# Designing a minibinder against a BolA-like protein

The target is a BolA-like protein from saccharomyceta.

Target sequence: MIRSMSKPIEQAIKTKITGAFQPVHLAVKNDSSKHAHHAGLRGATNVTESHFRLTIVSDAFAGKALPARHRMVYTLLDEEIKEKGVHAVQLKTKTPTEWEKDPKDL

Starting binder sequence: QPEREKFFVFAKRVGPGGEELPPSEITLFRDREEAEEEFRRLIRKYRRIAPRFVVYLKTEDAILRRFAYRRPAQ

In silico complex, binder last:
């Protein structure tokens, strides 16, 4: 299938993160359906690609504290957050070493 | 003209000596009401799984909400 149903925001997020961080592990999860009845989305034009959870494991985070890592990601996704109706983004950002040592988060 | 405010919500586990440990995840919201809902959700979640924790709702410049919890001994 050379043309499929589009998930343009999810695809943009994956493309941008992959290009910028070359992650050894990337999970992009769309939680929008869990928030379909949320009062804060009343009147929103984007209700199908509005909430994402990202797990990004990359050497690019080595030597950087969490605020700096998250700033890198939020800056990269600025268009999606400010203009494309992404209302919420949860970030887990780890180096490969941290990922191997940390038990799964709660 | 200023950018719409961003709201950050996260929980930190707290060690026996009161030290706040780094959060494992942070969620950005563009909507204050959604951030408030996540704040309450994290309190409910962490009460079940952590003996000590703190939950924050903040902007880049200020803490708007803070909830600290310590489970009573059994």
């Amino acid at each position: 299938m050379i043309r499929s149903m589009s998930k343009p925001i999810e695809q943009a997020i994956k493309t941008k993160i992959t290009g910028a961080f070359q992650p050894v592990h990337l999970a992009v999860k769309n939680d929008s359906s869990k928030h379909a009845h949320h009062a804060g989305l009343r009147g929103a034009t984007n209700v199908t690609e509005s909430h994402f959870r990202l797990t990004i494991v990359s050497d690019a985070f080595a030597g950087k504290a969490l605020p700096a890592r998250h700033r890198m990601v939020y800056t990269l996704l600025d268009e999606e957050i400010k203009e494309k109706g992404v209302h919420a983004v949860q970030l887990k950002t780890k180096t490969p070493t941290e990922w191997e040592k940390d038990p799964k988060d709660l | 003209q200023p950018e719409r405010e961003k709201f950050f919500v996260f929980a930190k586990r707290v060690g026996p000596g009161g030290e706040e440990l780094p959060p494992s995840e942070i969620t950005l919201f563009r909507d204050r009401e959604e951030a408030e809902e996540e704040f309450r959700r994290l309190i409910r979640k962490y009460r079940r799984i952590a003996p000590r924790f703190v939950v924050y709702l903040k902007t880049e410049d200020a803490i708007l909400r803070r909830f600290a919890y310590r489970r009573p001994a059994q």

Every structure and every verdict on binding here comes from prediction, and none has been measured.

## Step 1: R30A

The substitution R30A shortens a binder loop residue just after strand 2, and it leaves predicted binding about the same. The arginine lies against target I81 and K82 and hydrogen-bonds to the backbone of I81. Alanine gives this up, but keeps the backbone hydrogen bond with target H87 and packs against that residue. Binder L28 also reaches target I81, and binder K6 forms a salt bridge with target D78, which may offset the losses. The starting design remains the baseline, the design against which the next substitution is judged.

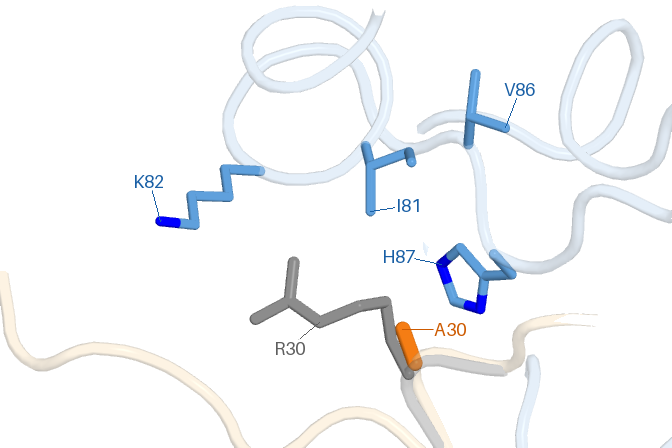
R30A beside target I81, K82, V86 and H87, with the old side chain in gray, the new one in orange and target residues in blue. Only one of the repeated predictions is pictured each time, with dashes for its possible hydrogen bonds; the text goes by what most predictions agree on, which may be fewer bonds.

## Step 2: R30L

Putting leucine at the same binder position, R30L, is predicted to stabilize the complex. Like alanine, leucine touches target H87 and retains the backbone bond to it. Like arginine, it reaches target I81. A plausible reading is that a medium-sized hydrophobic side chain can cover both residues, and that this is worth more than arginine's hydrogen bond. R30L joins the baseline.

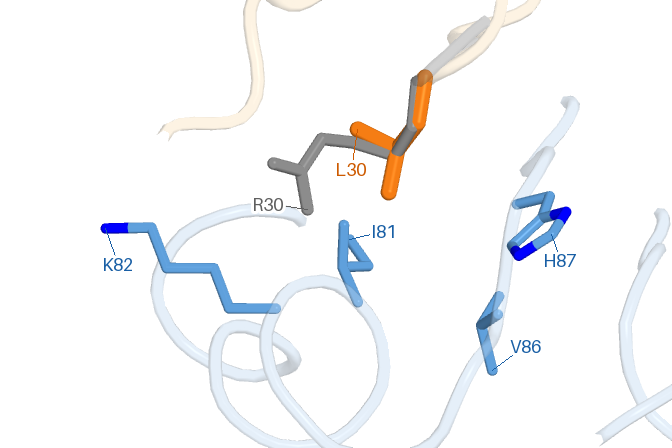
R30L with target I81, K82, V86 and H87.

## Step 3: R4D

R4D reverses a charge in the loop near the binder's N-terminus, with no appreciable predicted gain or loss. Neither the arginine nor the aspartate holds a steady contact with the target, so the charge probably has little to act on. The baseline keeps R4.

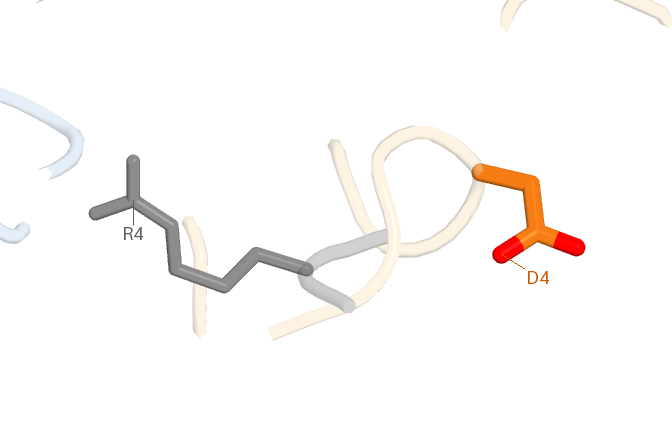
R4D, with the old binder overlaid on the new pose and no target residue near enough to draw.

## Step 4: E34D

E34D trims one methylene from an acidic side chain in the binder's first helix. The result is a large predicted loss. The glutamate rests against target H38 and H51 and hydrogen-bonds to H51. With aspartate, the model cannot place the binder reliably, so there are no new contacts to interpret. Since the charge is unchanged, the likely problem is reach or geometry. The baseline retains E34.

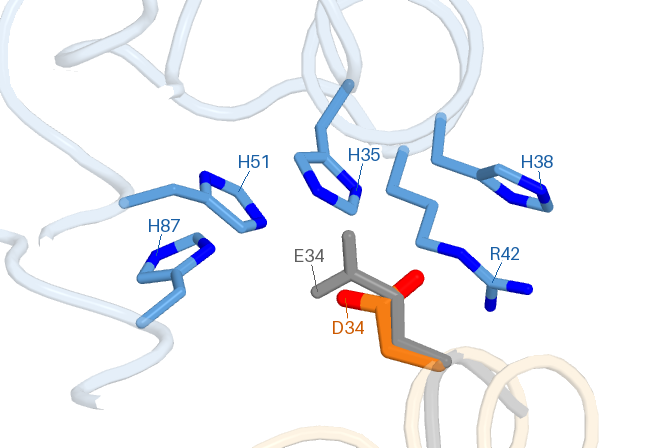
The E34D variant overlaid on the earlier design's pose, with target H35, H38, R42, H51 and H87.

## Step 5: I26M

With I26M in strand 2, the binder is less likely to bind, by the model. Isoleucine contacts target L66 and H70 while its backbone pairs with target L91. Methionine keeps H70 and the pairing but loses L66. Elsewhere, binder E25 leaves target Q90, and binder D31 loses its salt bridge to target R42. Isoleucine branches at the β-carbon, a shape that suits strands, so the flexible, unbranched methionine may support this segment less well. The substitution is dropped.

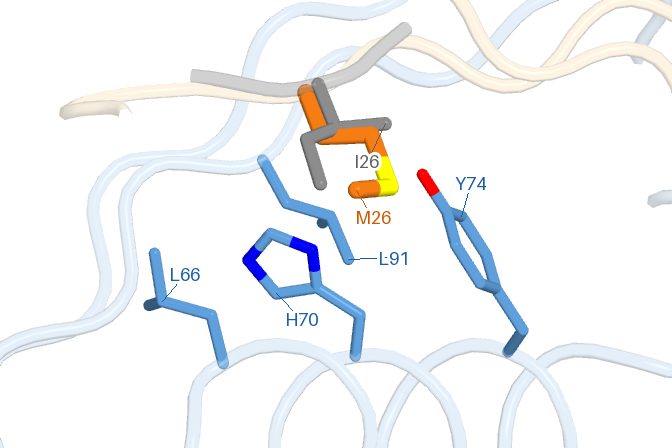
I26M among target L66, H70, Y74 and L91.

## Step 6: T27M

T27M, at the next position in the binder's strand 2, is predicted to destabilize the complex severely. Threonine both packs against target Q90 and hydrogen-bonds to it. The methionine variant yields no trustworthy arrangement of the two chains, so any explanation rests on what is removed: a hydroxyl suited to the glutamine amide, and a compact shape suited to a strand. Either could matter. T27 stays.

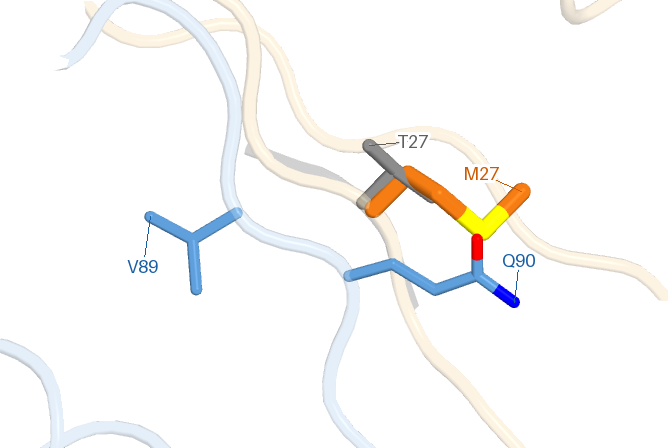
T27M next to target V89 and Q90.

## Step 7: I26V

I26V shortens the binder's strand 2 isoleucine by one carbon and brings a predicted gain. Valine preserves the contact with target H70 and the backbone bond to target L91. It loses target L66, and the salt bridge from binder D31 to target R42 disappears. Both losses also occur with methionine, so they are unlikely to explain step 5 by themselves.

No new contact accounts for the gain. Perhaps valine fits more easily beside H70 while keeping the β-branch. The baseline now carries I26V and R30L.

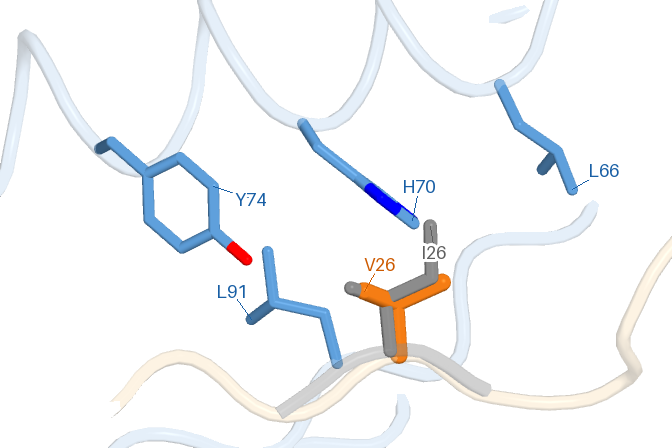
I26V among target L66, H70, Y74 and L91.

## Step 8: E33A

After E33A in helix 1, the binder is about as likely to bind as before, by the model. The glutamate only grazes target H38 and A39, and alanine makes no lasting contact. This side chain appears to contribute little despite lying close to the target. The baseline is unchanged.

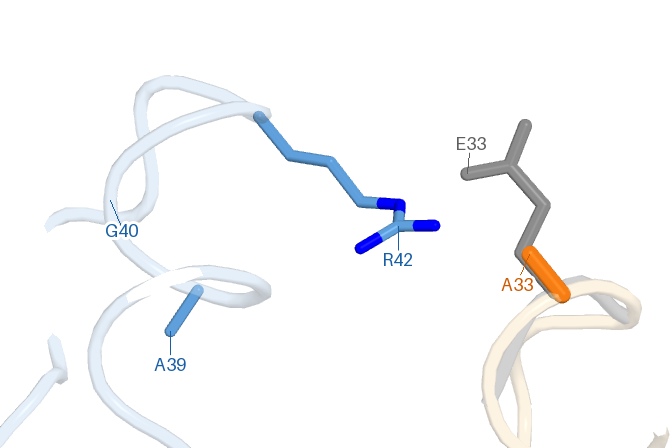
E33A near target A39, G40 and R42.

## Step 9: E34D

The helix substitution E34D returns, now in a binder carrying V26, and is predicted to destabilize the complex greatly. This time the contacts can be compared. Glutamate touches target H38 and H51 and hydrogen-bonds to H51, whereas aspartate touches and bonds to H38 alone. This supports the inference that glutamate's extra length is needed to reach H51, and that a bond to another histidine is a poor replacement. E34 is kept.

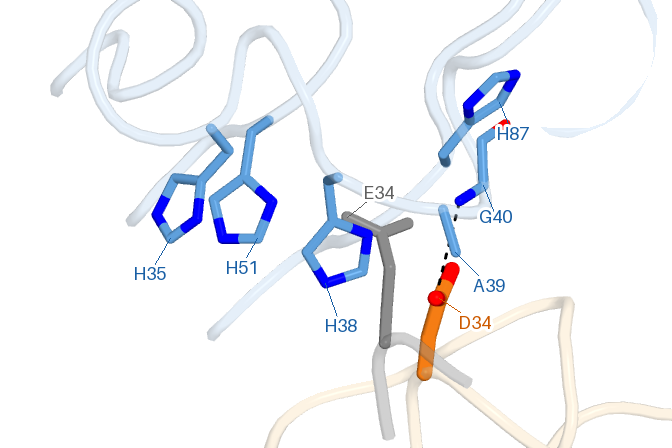
E34D with target H35, H38, A39, G40, H51 and H87.

## Step 10: V26K

V26K puts a long, charged side chain into strand 2 and makes the binder much less likely to bind, by the model. Lysine retains valine's contacts with target H70 and L91 and adds a backbone-mediated hydrogen bond with target Y74. Binder L28 gains contacts with target Y74 and I81, and binder K6 pairs with target D78. However, binder T27 loses its hydrogen bond to target Q90.

Added contacts therefore need not mean a better design. Lysine may disturb the way the strand sits against the target. The baseline keeps V26.

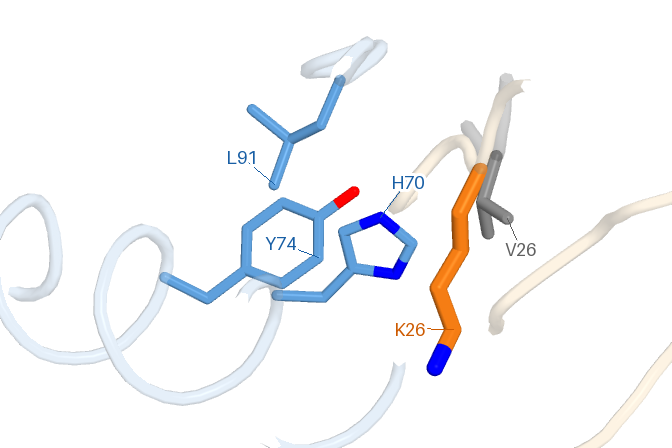
V26K beside target H70, Y74 and L91.

## Step 11: L28A

A large predicted loss follows L28A, in the binder's strand 2. Leucine lies against target Y74 while its backbone hydrogen-bonds with target V89. For the alanine variant, the model finds no dependable binding position. Alanine could in principle make the same backbone bond, which points to lost hydrophobic packing on the tyrosine as the probable cause. The substitution is discarded.

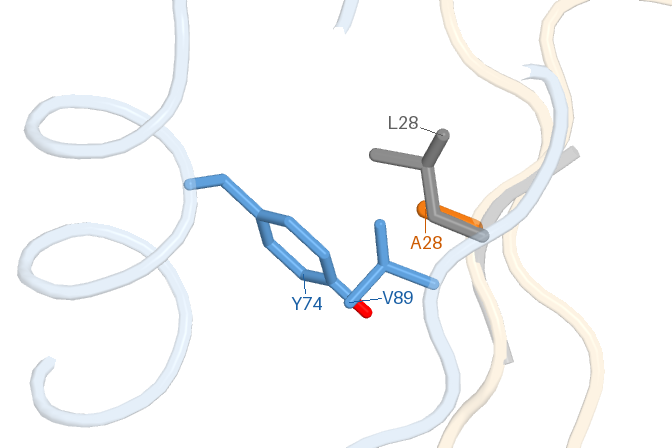
L28A with target Y74 and V89.

## Step 12: F8R

F8R exchanges an aromatic residue for a charged one in the binder's strand 1, and it is predicted to destabilize the complex sharply. Phenylalanine packs against target Y74, which arginine hardly reaches. Together with step 11, this suggests that the tyrosine needs nonpolar cover from both binder strands. Arginine might also unsettle the binder's own fold. F8 remains.

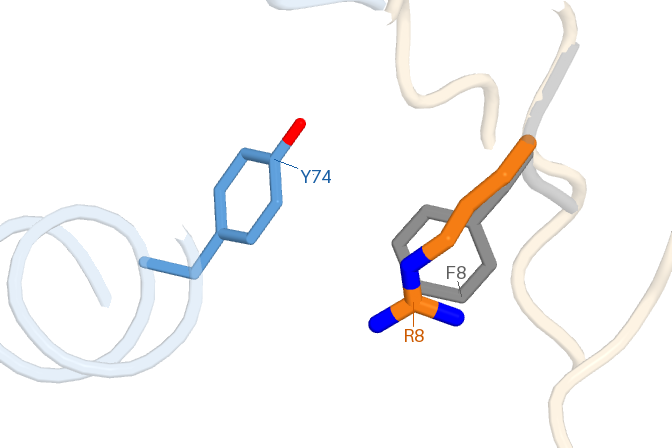
F8R beside target Y74.

## Step 13: R4T

R4T, in the binder's N-terminal loop, is neutral in the prediction. In the current baseline the arginine just brushes target H87, and threonine has no steady partner. A hydrogen bond appears elsewhere, from binder K45 to the backbone of target L106, without evident benefit. R4T is not carried forward.

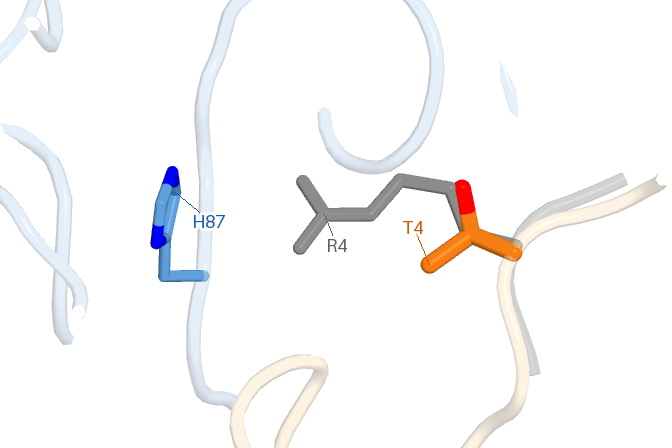
R4T near target H87.

## Step 14: E37Y

E37Y places an aromatic ring on the binder's first helix, and the predicted stability of the complex holds level. The glutamate's hydrogen bond to target H38 is lost, and tyrosine finds no regular contact. The salt bridge between binder D31 and target R42 returns. Either it compensates, or the bond to H38 is worth little. The baseline keeps E37.

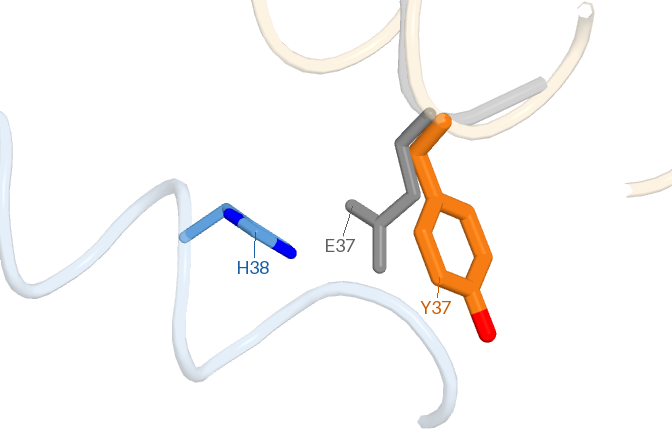
E37Y near target H38.

## Step 15: R4Q

With the loop substitution R4Q, the binder is neither more nor less likely to bind, by the model. Arginine's glancing contact with target H87 goes, and glutamine establishes nothing in its place. Aspartate, threonine and glutamine all give the same result, as expected of a position outside the working interface. The baseline stands.

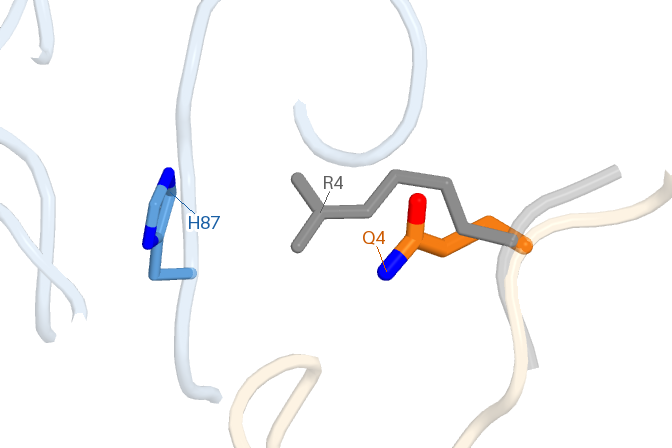
R4Q near target H87.

## Step 16: E25S

E25S, in the binder loop leading into strand 2, is predicted to stabilize the complex. Glutamate and serine both lie against target Q90 and K92, so the contacts do not explain the difference. An acid might seem the natural neighbor for a lysine, but the glutamate forms no salt bridge here. A small, neutral side chain may simply be easier to accommodate. E25S enters the baseline alongside I26V and R30L.

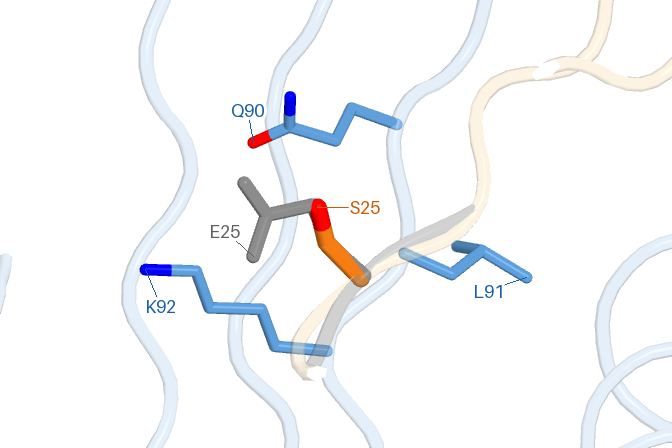
E25S alongside target Q90, L91 and K92.

## Step 17: K6Y

K6Y, in the binder loop before strand 1, gives a predicted loss. Lysine has no steady target contact in the baseline, whereas tyrosine settles against target Y74, I81 and K82. Binder E60 also gains a hydrogen bond to target Y74. In exchange, binder T27 loses its bond to target Q90, and binder L30 no longer packs against target H87. The bulky ring may make its contacts by nudging the binder away from more useful ones. K6 is retained.

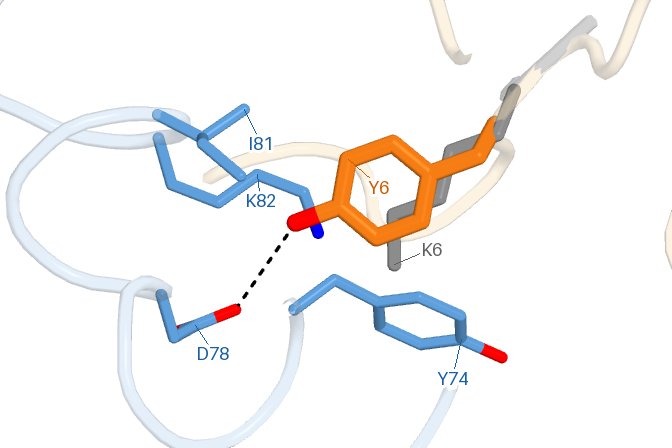
K6Y with target Y74, D78, I81 and K82.

## Step 18: L28V

L28V, in strand 2, leaves the binder far less likely to bind, by the model. Valine keeps the backbone bond with target V89 but loses leucine's packing against target Y74. Binder K6 and E60 pick up contacts with that tyrosine, while binder T27 loses its bond to target Q90 and binder L30 its packing against target H87.

Alanine and valine both fare badly here, which suggests that leucine's length matters. Valine's suitability at binder position 26 does not transfer along the strand. The baseline keeps L28.

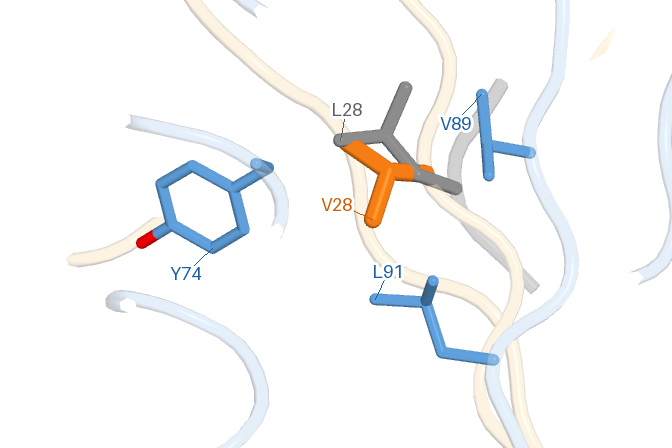
L28V with target Y74, V89 and L91.

## Step 19: P51V

P51V replaces a proline in a binder loop, and predicted binding is essentially unchanged. Neither residue has a persistent contact with the target, and releasing proline's backbone constraint seems not to affect the interface. The substitution is not adopted.

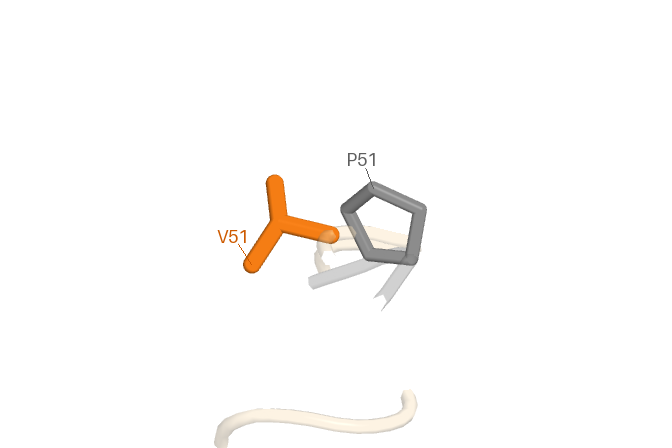
P51V, with no target residue close enough to show.

## The final design

The best design overall carries E25S, I26V and R30L. By the model, it is far more likely to bind than the starting design, and its interface is predicted with confidence.

Final binder sequence: QPEREKFFVFAKRVGPGGEELPPSSVTLFLDREEAEEEFRRLIRKYRRIAPRFVVYLKTEDAILRRFAYRRPAQ

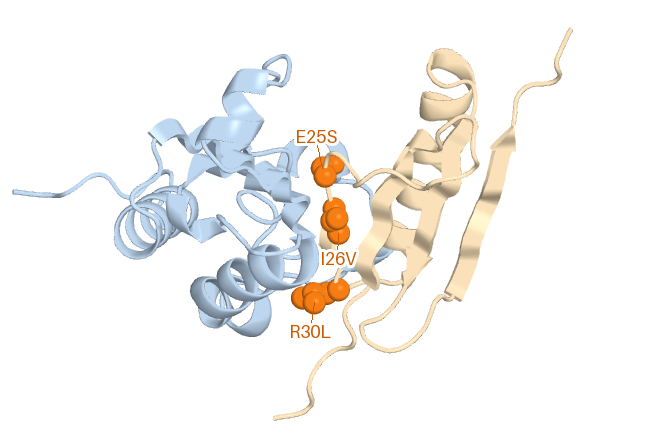
The whole final complex, with the target in pale blue, the binder in pale orange and the side chains that differ from the start as orange spheres.

## What this target wants from a binder

The predictions favor a binder strand that pairs with the target's backbone, through hydrogen bonds from binder positions 26, 28 and 30 to target L91, V89 and H87, respectively. Along this segment, they prefer serine to glutamate at 25 and a compact, β-branched valine at 26, beside target H70. They favor threonine at 27 for its hydrogen bond to target Q90, and a hydrophobic leucine at 30 that spans target I81 and H87.

Two further features appear to carry the interface. Target Y74 is best covered by sizeable nonpolar side chains, here binder F8 and L28. Target H51 calls for an acid long enough to reach it, supplied by binder E34. In the final model, binder E3 also forms a salt bridge with target K82, and binder P23 and F29 touch target L66 and A88, respectively, but no step tests their importance.

The predictions argue against long, flexible side chains at binder positions 26 and 27, shorter ones at 28 and 34, arginine at 8 and tyrosine at 6. They are indifferent to the substitutions tried at 4, 33, 37 and 51. Every variant that gains contacts while losing the bond from binder T27 to target Q90 fares worse, so the predictions favor preserving the fit of the paired strand over adding contacts around it.